# Designing a minibinder against a DUF2634 domain-containing protein

Our target was a DUF2634 domain-containing protein from Candidatus Methanosuratincola.

Target sequence: MSNERLGRDLRLRIDSTGADLAVDKSGDLATVEGIDNLAQAIICRLSTTVGEMEDLGHRGYGSRLSEVLGQPRNERSMSLIHRAVASSLAGERRIQELVSVTAIPDRDDPGLVTIEITVIPESGGGTLSIRYPFHLEVA

Starting binder: MLEFSSNFRVLLVEEIDGDDRWFRVYFADGDRRREIRVRKVRSRAGVVQAEENGERLLLRLAR

Folding the sequences together gives this model.
Amino acid sequence: MSNERLGRDLRLRIDSTGADLAVDKSGDLATVEGIDNLAQAIICRLSTTVGEMEDLGHRGYGSRLSEVLGQPRNERSMSLIHRAVASSLAGERRIQELVSVTAIPDRDDPGLVTIEITVIPESGGGTLSIRYPFHLEVA
Amino acid sequence: MLEFSSNFRVLLVEEIDGDDRWFRVYFADGDRRREIRVRKVRSRAGVVQAEENGERLLLRLAR
Repeated sequence: MSNERLGRDLRLRIDSTGADLAVDKSGDLATVEGIDNLAQAIICRLSTTVGEMEDLGHRGYGSRLSEVLGQPRNERSMSLIHRAVASSLAGERRIQELVSVTAIPDRDDPGLVTIEITVIPESGGGTLSIRYPFHLEVA
Repeated sequence: MLEFSSNFRVLLVEEIDGDDRWFRVYFADGDRRREIRVRKVRSRAGVVQAEENGERLLLRLAR
């Protein structure tokens, strides 16, 4: 597998409060490449609402996961989550195949759904699995 | 000088085609959505070179 085809970008520190530029051990801006870069790109895309970037020339970038916020956790909202993720990732050129998207309700937190995503990267050579926590409650 | 706090939200980063030292960063800044170019070089006192709409900026890294 050629990790070079999956790109190299600035590394982000992503948590529940946002995404910020990361610094490496030398004090410089950190980067990420290969499969880890694709994973970061998927997370950023899912965390951005479609239309949010339209004025910057990225019409269609993002997901419609925000449209599920405030809905009860049931079969319909889980299906909407699956559709929003699949639709969003269809626009990611570095994904050769979306193998699965599984919305898993958290046993202990009724507002939490863990979205497990498995893809085959464009350059092949294995799979990438991502766990994306999605809270149905706003804020 | 443009200062970013730990509260801004990066939406997309991409390498600038043909230039491995400059990256394009798209981020949410309150109600605004902004695009800057950031130079991947050794930071000086937590500040790196950036550019917005052709105008030179200094970006303060949040640690």

Every structure and every effect on binding here was computed from a prediction of the interface, and none was measured.

## The binder's strands and position 40

Round 1 paired E35Q, in the binder's third strand, with K40F, in the loop after it, and predicted binding was weaker. Position 35 only grazed the target's L56 either way. K40 had rested on the target's T31, close to the like charge of R8. Phenylalanine removed that repulsion and added packing on the target's L29, so the contacts did not explain the loss, and we could not assign it to either edit. The starting design remained the incumbent.

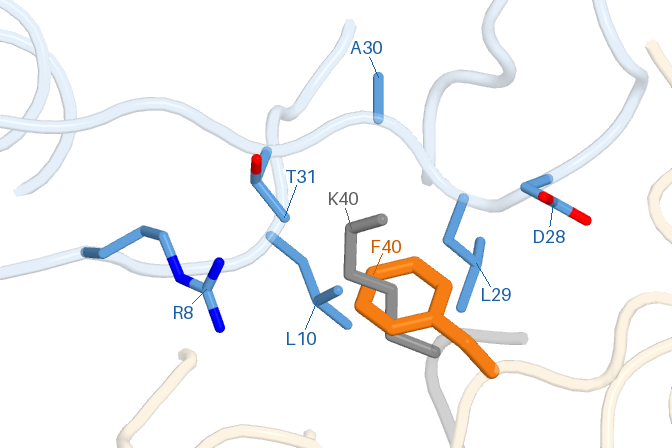
K40F near the target's R8, L29 and T31, with the old side chain gray, the new one orange and target residues blue, as in all the close-ups. Dashes in these pictures mark polar contacts in a single prediction; some don't hold up in repeat predictions, and the text doesn't count them.

Round 2 tried E14Q in the first strand, and the prediction hardly moved. Glutamate and glutamine both just brushed the target's D9 and H58, suggesting that the charge mattered little here. The edit was not kept.

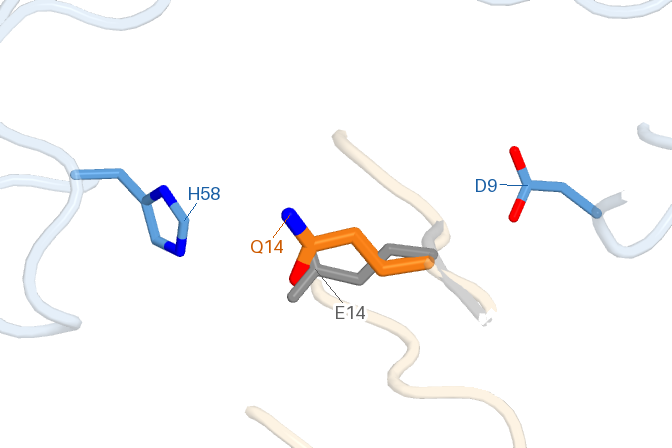
E14Q beside the target's D9 and H58.

In round 3, L11E, also in the first strand, came out far behind in the prediction. The leucine had nestled against the target's T48, E52 and M53, while its backbone hydrogen-bonded to Y61. With glutamate, the binder could no longer be placed reliably. A negative charge was probably a poor fit for a greasy site that already had an acid beside it.

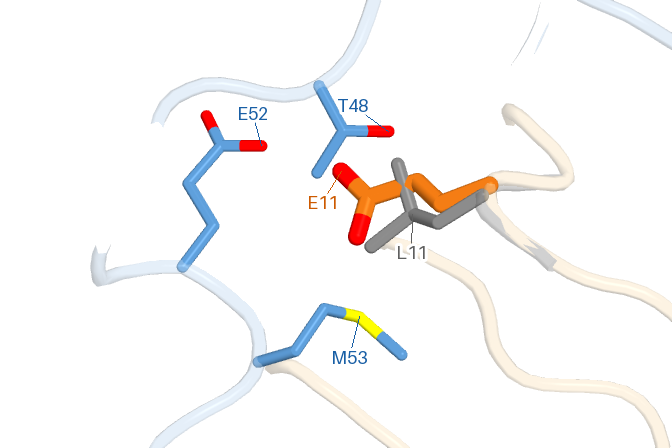
L11E among the target's T48, E52 and M53.

Round 4 made the third-strand edit R33F, which was predicted to diminish binding. Arginine had done two jobs, lying against the target's E52 and L56 and forming a salt bridge with E52. Phenylalanine kept only the packing on E52, and the binder's L11 also lost its contact with that glutamate. A ring seemed unable to replace a long, positively charged side chain.

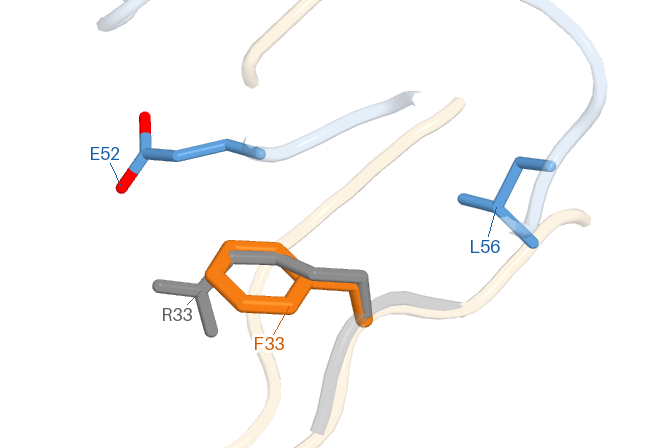
R33F next to the target's E52 and L56.

## The binder's tail and loops

Round 5 placed A62P in the C-terminal tail, and predicted binding was stronger. Alanine had scarcely reached the target's D20, whereas proline settled onto the target's L21 and V23. Its ring offered nonpolar surface to those hydrophobic side chains and may also have steadied the tail. This design became the incumbent.

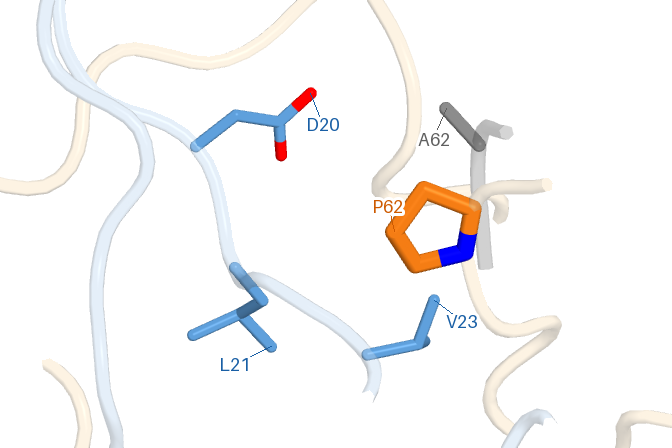
A62P near the target's D20, L21 and V23.

Round 6 introduced V41P in the loop after the third strand, and it came out ahead in the prediction. Valine had made no lasting contact, and proline only skimmed the target's D28. The bigger changes were next door, where the binder's K40 gained a salt bridge to D28 and its R42 packed against the same residue. Proline may have shaped the loop to present these neighbours. Although the binder's E15 lost its salt bridge to the target's R8, V41P joined A62P in the incumbent.

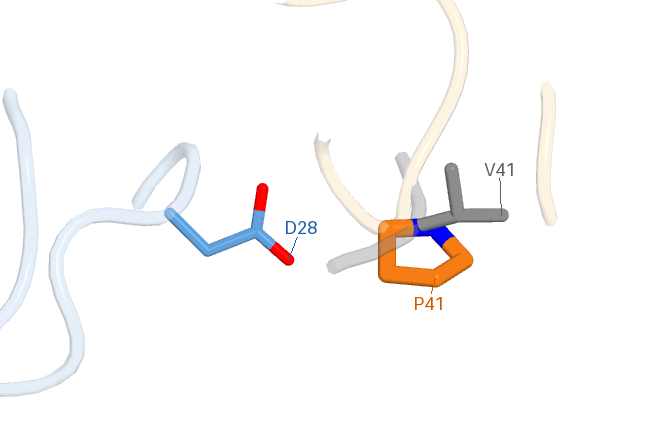
V41P beside the target's D28.

With A45P in round 7, predicted binding stayed about level. Alanine had no stable contact from this loop position, and proline lightly touched the target's S26 and G27. The bridge from the binder's E15 to the target's R8 returned, with no evident benefit. We stayed with the incumbent.

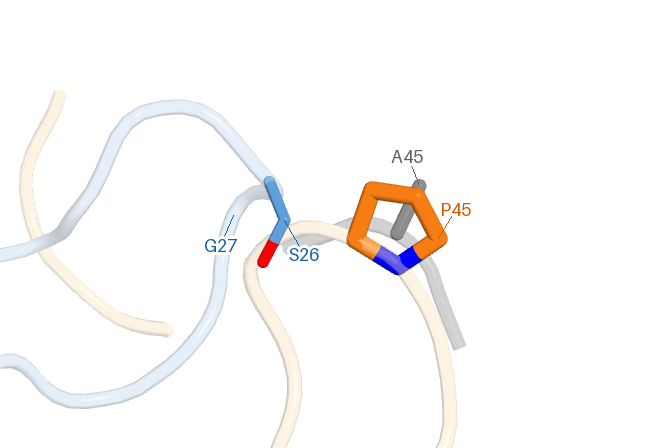
A45P near the target's S26 and G27.

## The first and third strands

Round 8 combined E14Q with E15P, and the pair was predicted to boost binding. A backbone hydrogen bond to the target's D9 shifted from position 15 to Q14, while P15 only brushed the target's R8 and D9. The binder's V13 also gained packing on the target's L12, and its R42 gained a hydrogen bond to the backbone of the target's G27.

Proline has no backbone NH to donate, so it may have favored this rearrangement. E14Q alone had been neutral in an earlier background, but E15P was never tested alone, so the credit belonged to the pair. Both entered the incumbent.

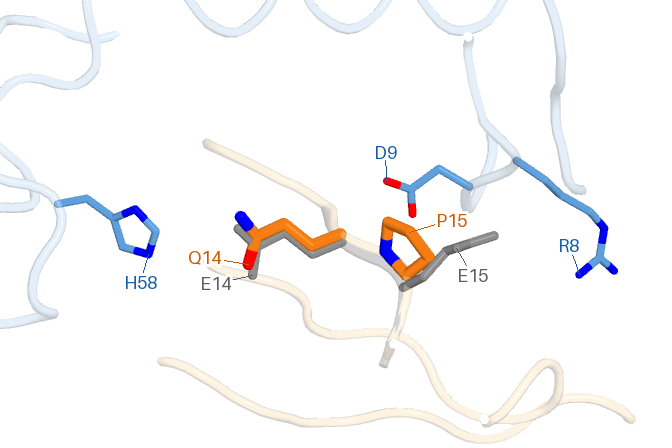
E14Q and E15P alongside the target's R8, D9 and H58.

Round 9 tested R39H in the third strand and left the prediction essentially unchanged. Both residues made only glancing contact with the target's L29, as one might expect at a tolerant edge position. A new salt bridge from the binder's K40 to the target's D24 brought no clear gain, and the edit was dropped.

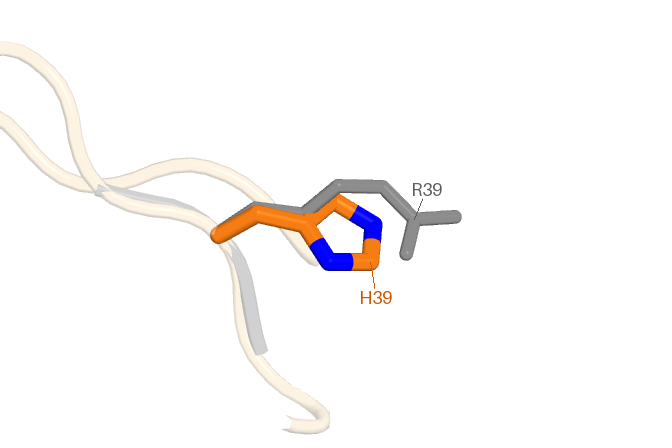
R39H, with no target residue close enough to be drawn.

Q14G, in round 10, came out behind in the prediction. The backbone hydrogen bond to the target's D9 faded to a faint contact. Glycine can make that bond in principle, but its flexibility probably loosened a stretch that glutamate or glutamine held in better order. Q14 stayed.

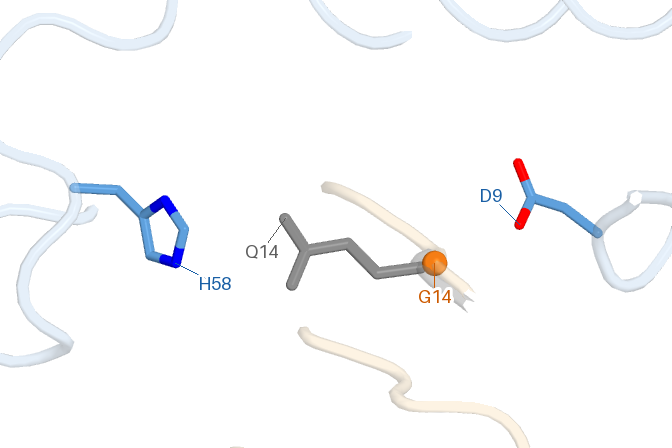
Q14G beside the target's D9 and H58.

## Side chains across the sheet and its edges

Round 11 brought F23N to the second strand, and predicted binding was much weaker. Phenylalanine had packed against the target's D9 and L10. Asparagine still touched both and even added hydrogen bonds to D9 and the backbone of L10. Elsewhere, the binder lost the Q14 bond to the target's D9, the K40 bridge to D28 and the R42 bond to S26. The new polar contacts apparently could not make up for a large hydrophobic ring.

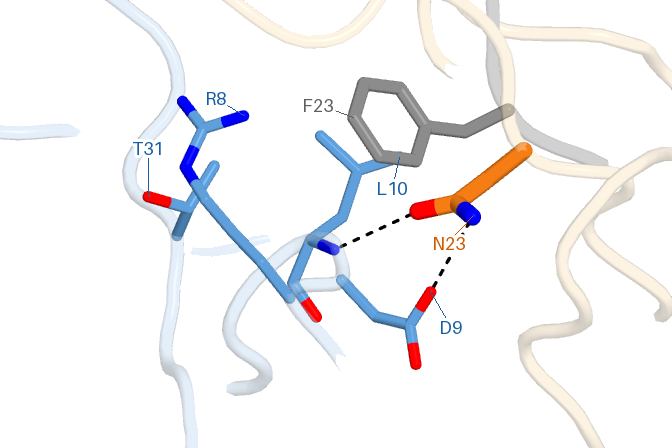
F23N among the target's R8, D9, L10 and T31.

In round 12, R33Q was predicted to diminish binding sharply. Glutamine preserved the packing on the target's E52 and L56 but could not form the salt bridge. As with phenylalanine, the binder's L11 lost contact with E52. Both neutral replacements had now fallen behind, which pointed to the positive charge as the important feature.

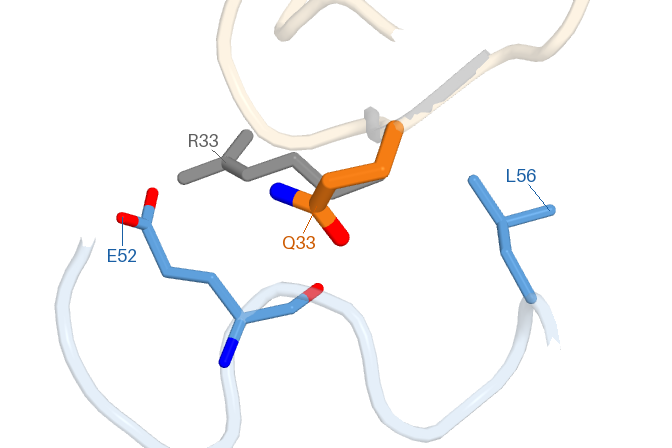
R33Q next to the target's E52 and L56.

Round 13 tried the loop edit R42P, with little change in predicted binding. Arginine had hydrogen-bonded to the backbones of the target's S26 and G27 and, through its own backbone, to D28. Proline gave up those bonds and retained only the packing on D28. Perhaps they were worth little, or a stiffer loop offset their loss. The incumbent kept R42.

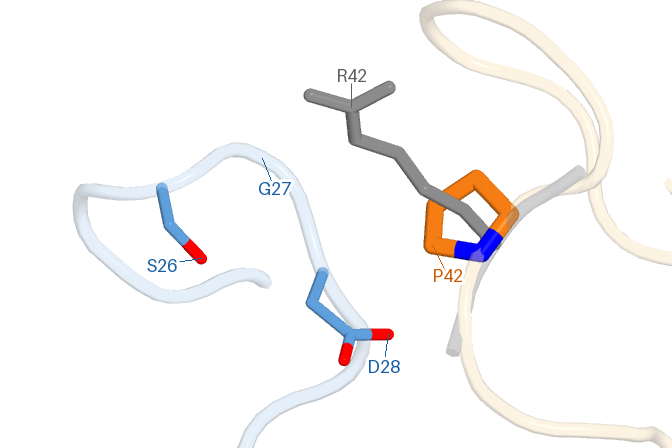
R42P near the target's S26, G27 and D28.

Round 14 joined Y26H in the second strand to L61A in the tail, and the design fell far behind in the prediction. Histidine reproduced tyrosine's packing on the target's M53, L56 and H58, along with its hydrogen bond to H58. Alanine, however, gave up the leucine's packing on the target's V23, D28 and L29. That made L61A the likelier cause, although neither edit was tested separately.

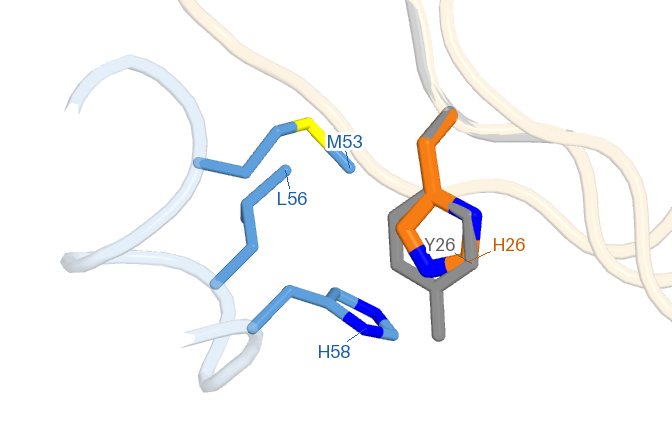
Y26H against the target's M53, L56 and H58.

For L59P in round 15, predicted binding was far weaker. This fifth-strand leucine had only grazed the target's L21, and proline made no lasting contact, too small a difference to explain the result. Meanwhile the binder's F4, V13 and V25 lost packing on the target's D20, L12 and L21, respectively. Proline within a strand can break the sheet's hydrogen bonding, so the damage may have spread through the binder's own fold.

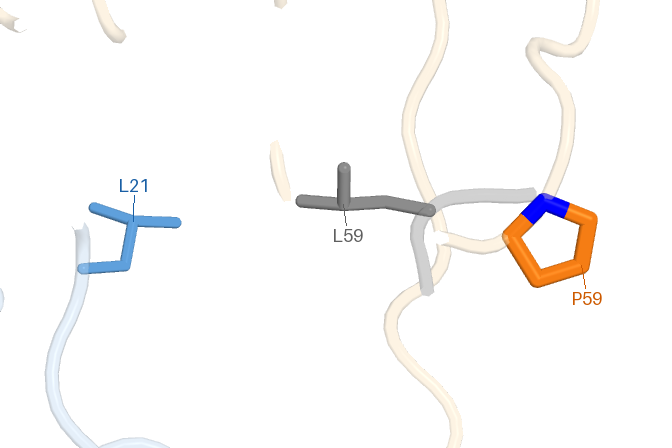
L59P near the target's L21.

Round 16 made the edit Y26E, which came out far behind in the prediction. Tyrosine had lain across the target's M53, L56 and H58 and hydrogen-bonded to H58. With glutamate, no dependable bound arrangement emerged. This largely nonpolar patch probably needed the broad face of a ring and tolerated a charge poorly.

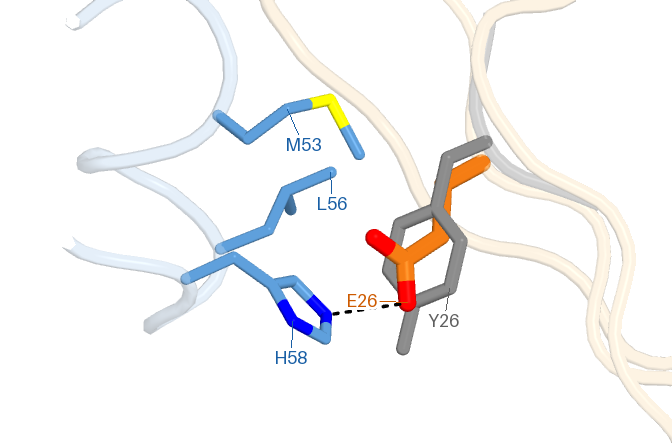
Y26E beside the target's M53, L56 and H58.

## The whole interface

The best design was the incumbent from round 8, carrying E14Q, E15P, V41P and A62P. Its interface was predicted with confidence, and its predicted binding was much stronger than that of the starting design.

Final binder: MLEFSSNFRVLLVQPIDGDDRWFRVYFADGDRRREIRVRKPRSRAGVVQAEENGERLLLRLPR

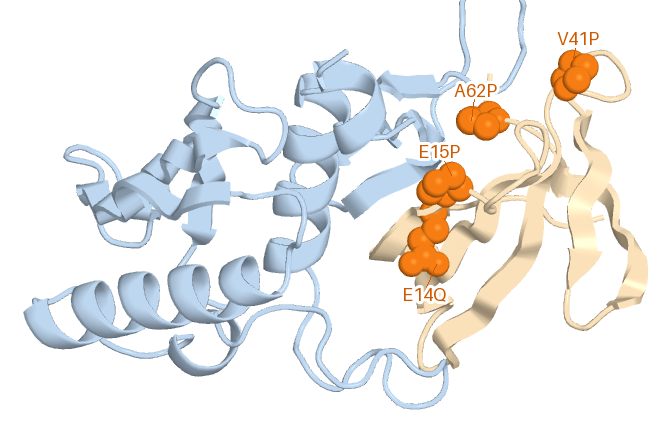
The final complex, with the target pale blue, the binder pale orange and side chains that differ from the start shown as orange spheres.

So what did this target want? The predictions favored a first strand held by backbone hydrogen bonds, from the binder's V10, L11 and Q14 to the target's A19, Y61 and D9. Around it they favored nonpolar side chains: leucine at binder position 11 and an aromatic ring at 26 against the target's M53 patch, and phenylalanine at 23 against the target's D9 and L10. They also favored arginine at 33, paired with the target's E52.

At the edges, the predictions favored proline at 62 on the target's L21 and V23, probably a bulky hydrophobic residue at 61, proline at 41 beside the K40 bridge to the target's D28, and Q14 together with P15. Binder positions 39, 42 and 45 tolerated the edits tried. The predictions argued against acids at 11 or 26, a small polar residue at 23, a neutral residue at 33, glycine at 14 and proline within the strand at 59.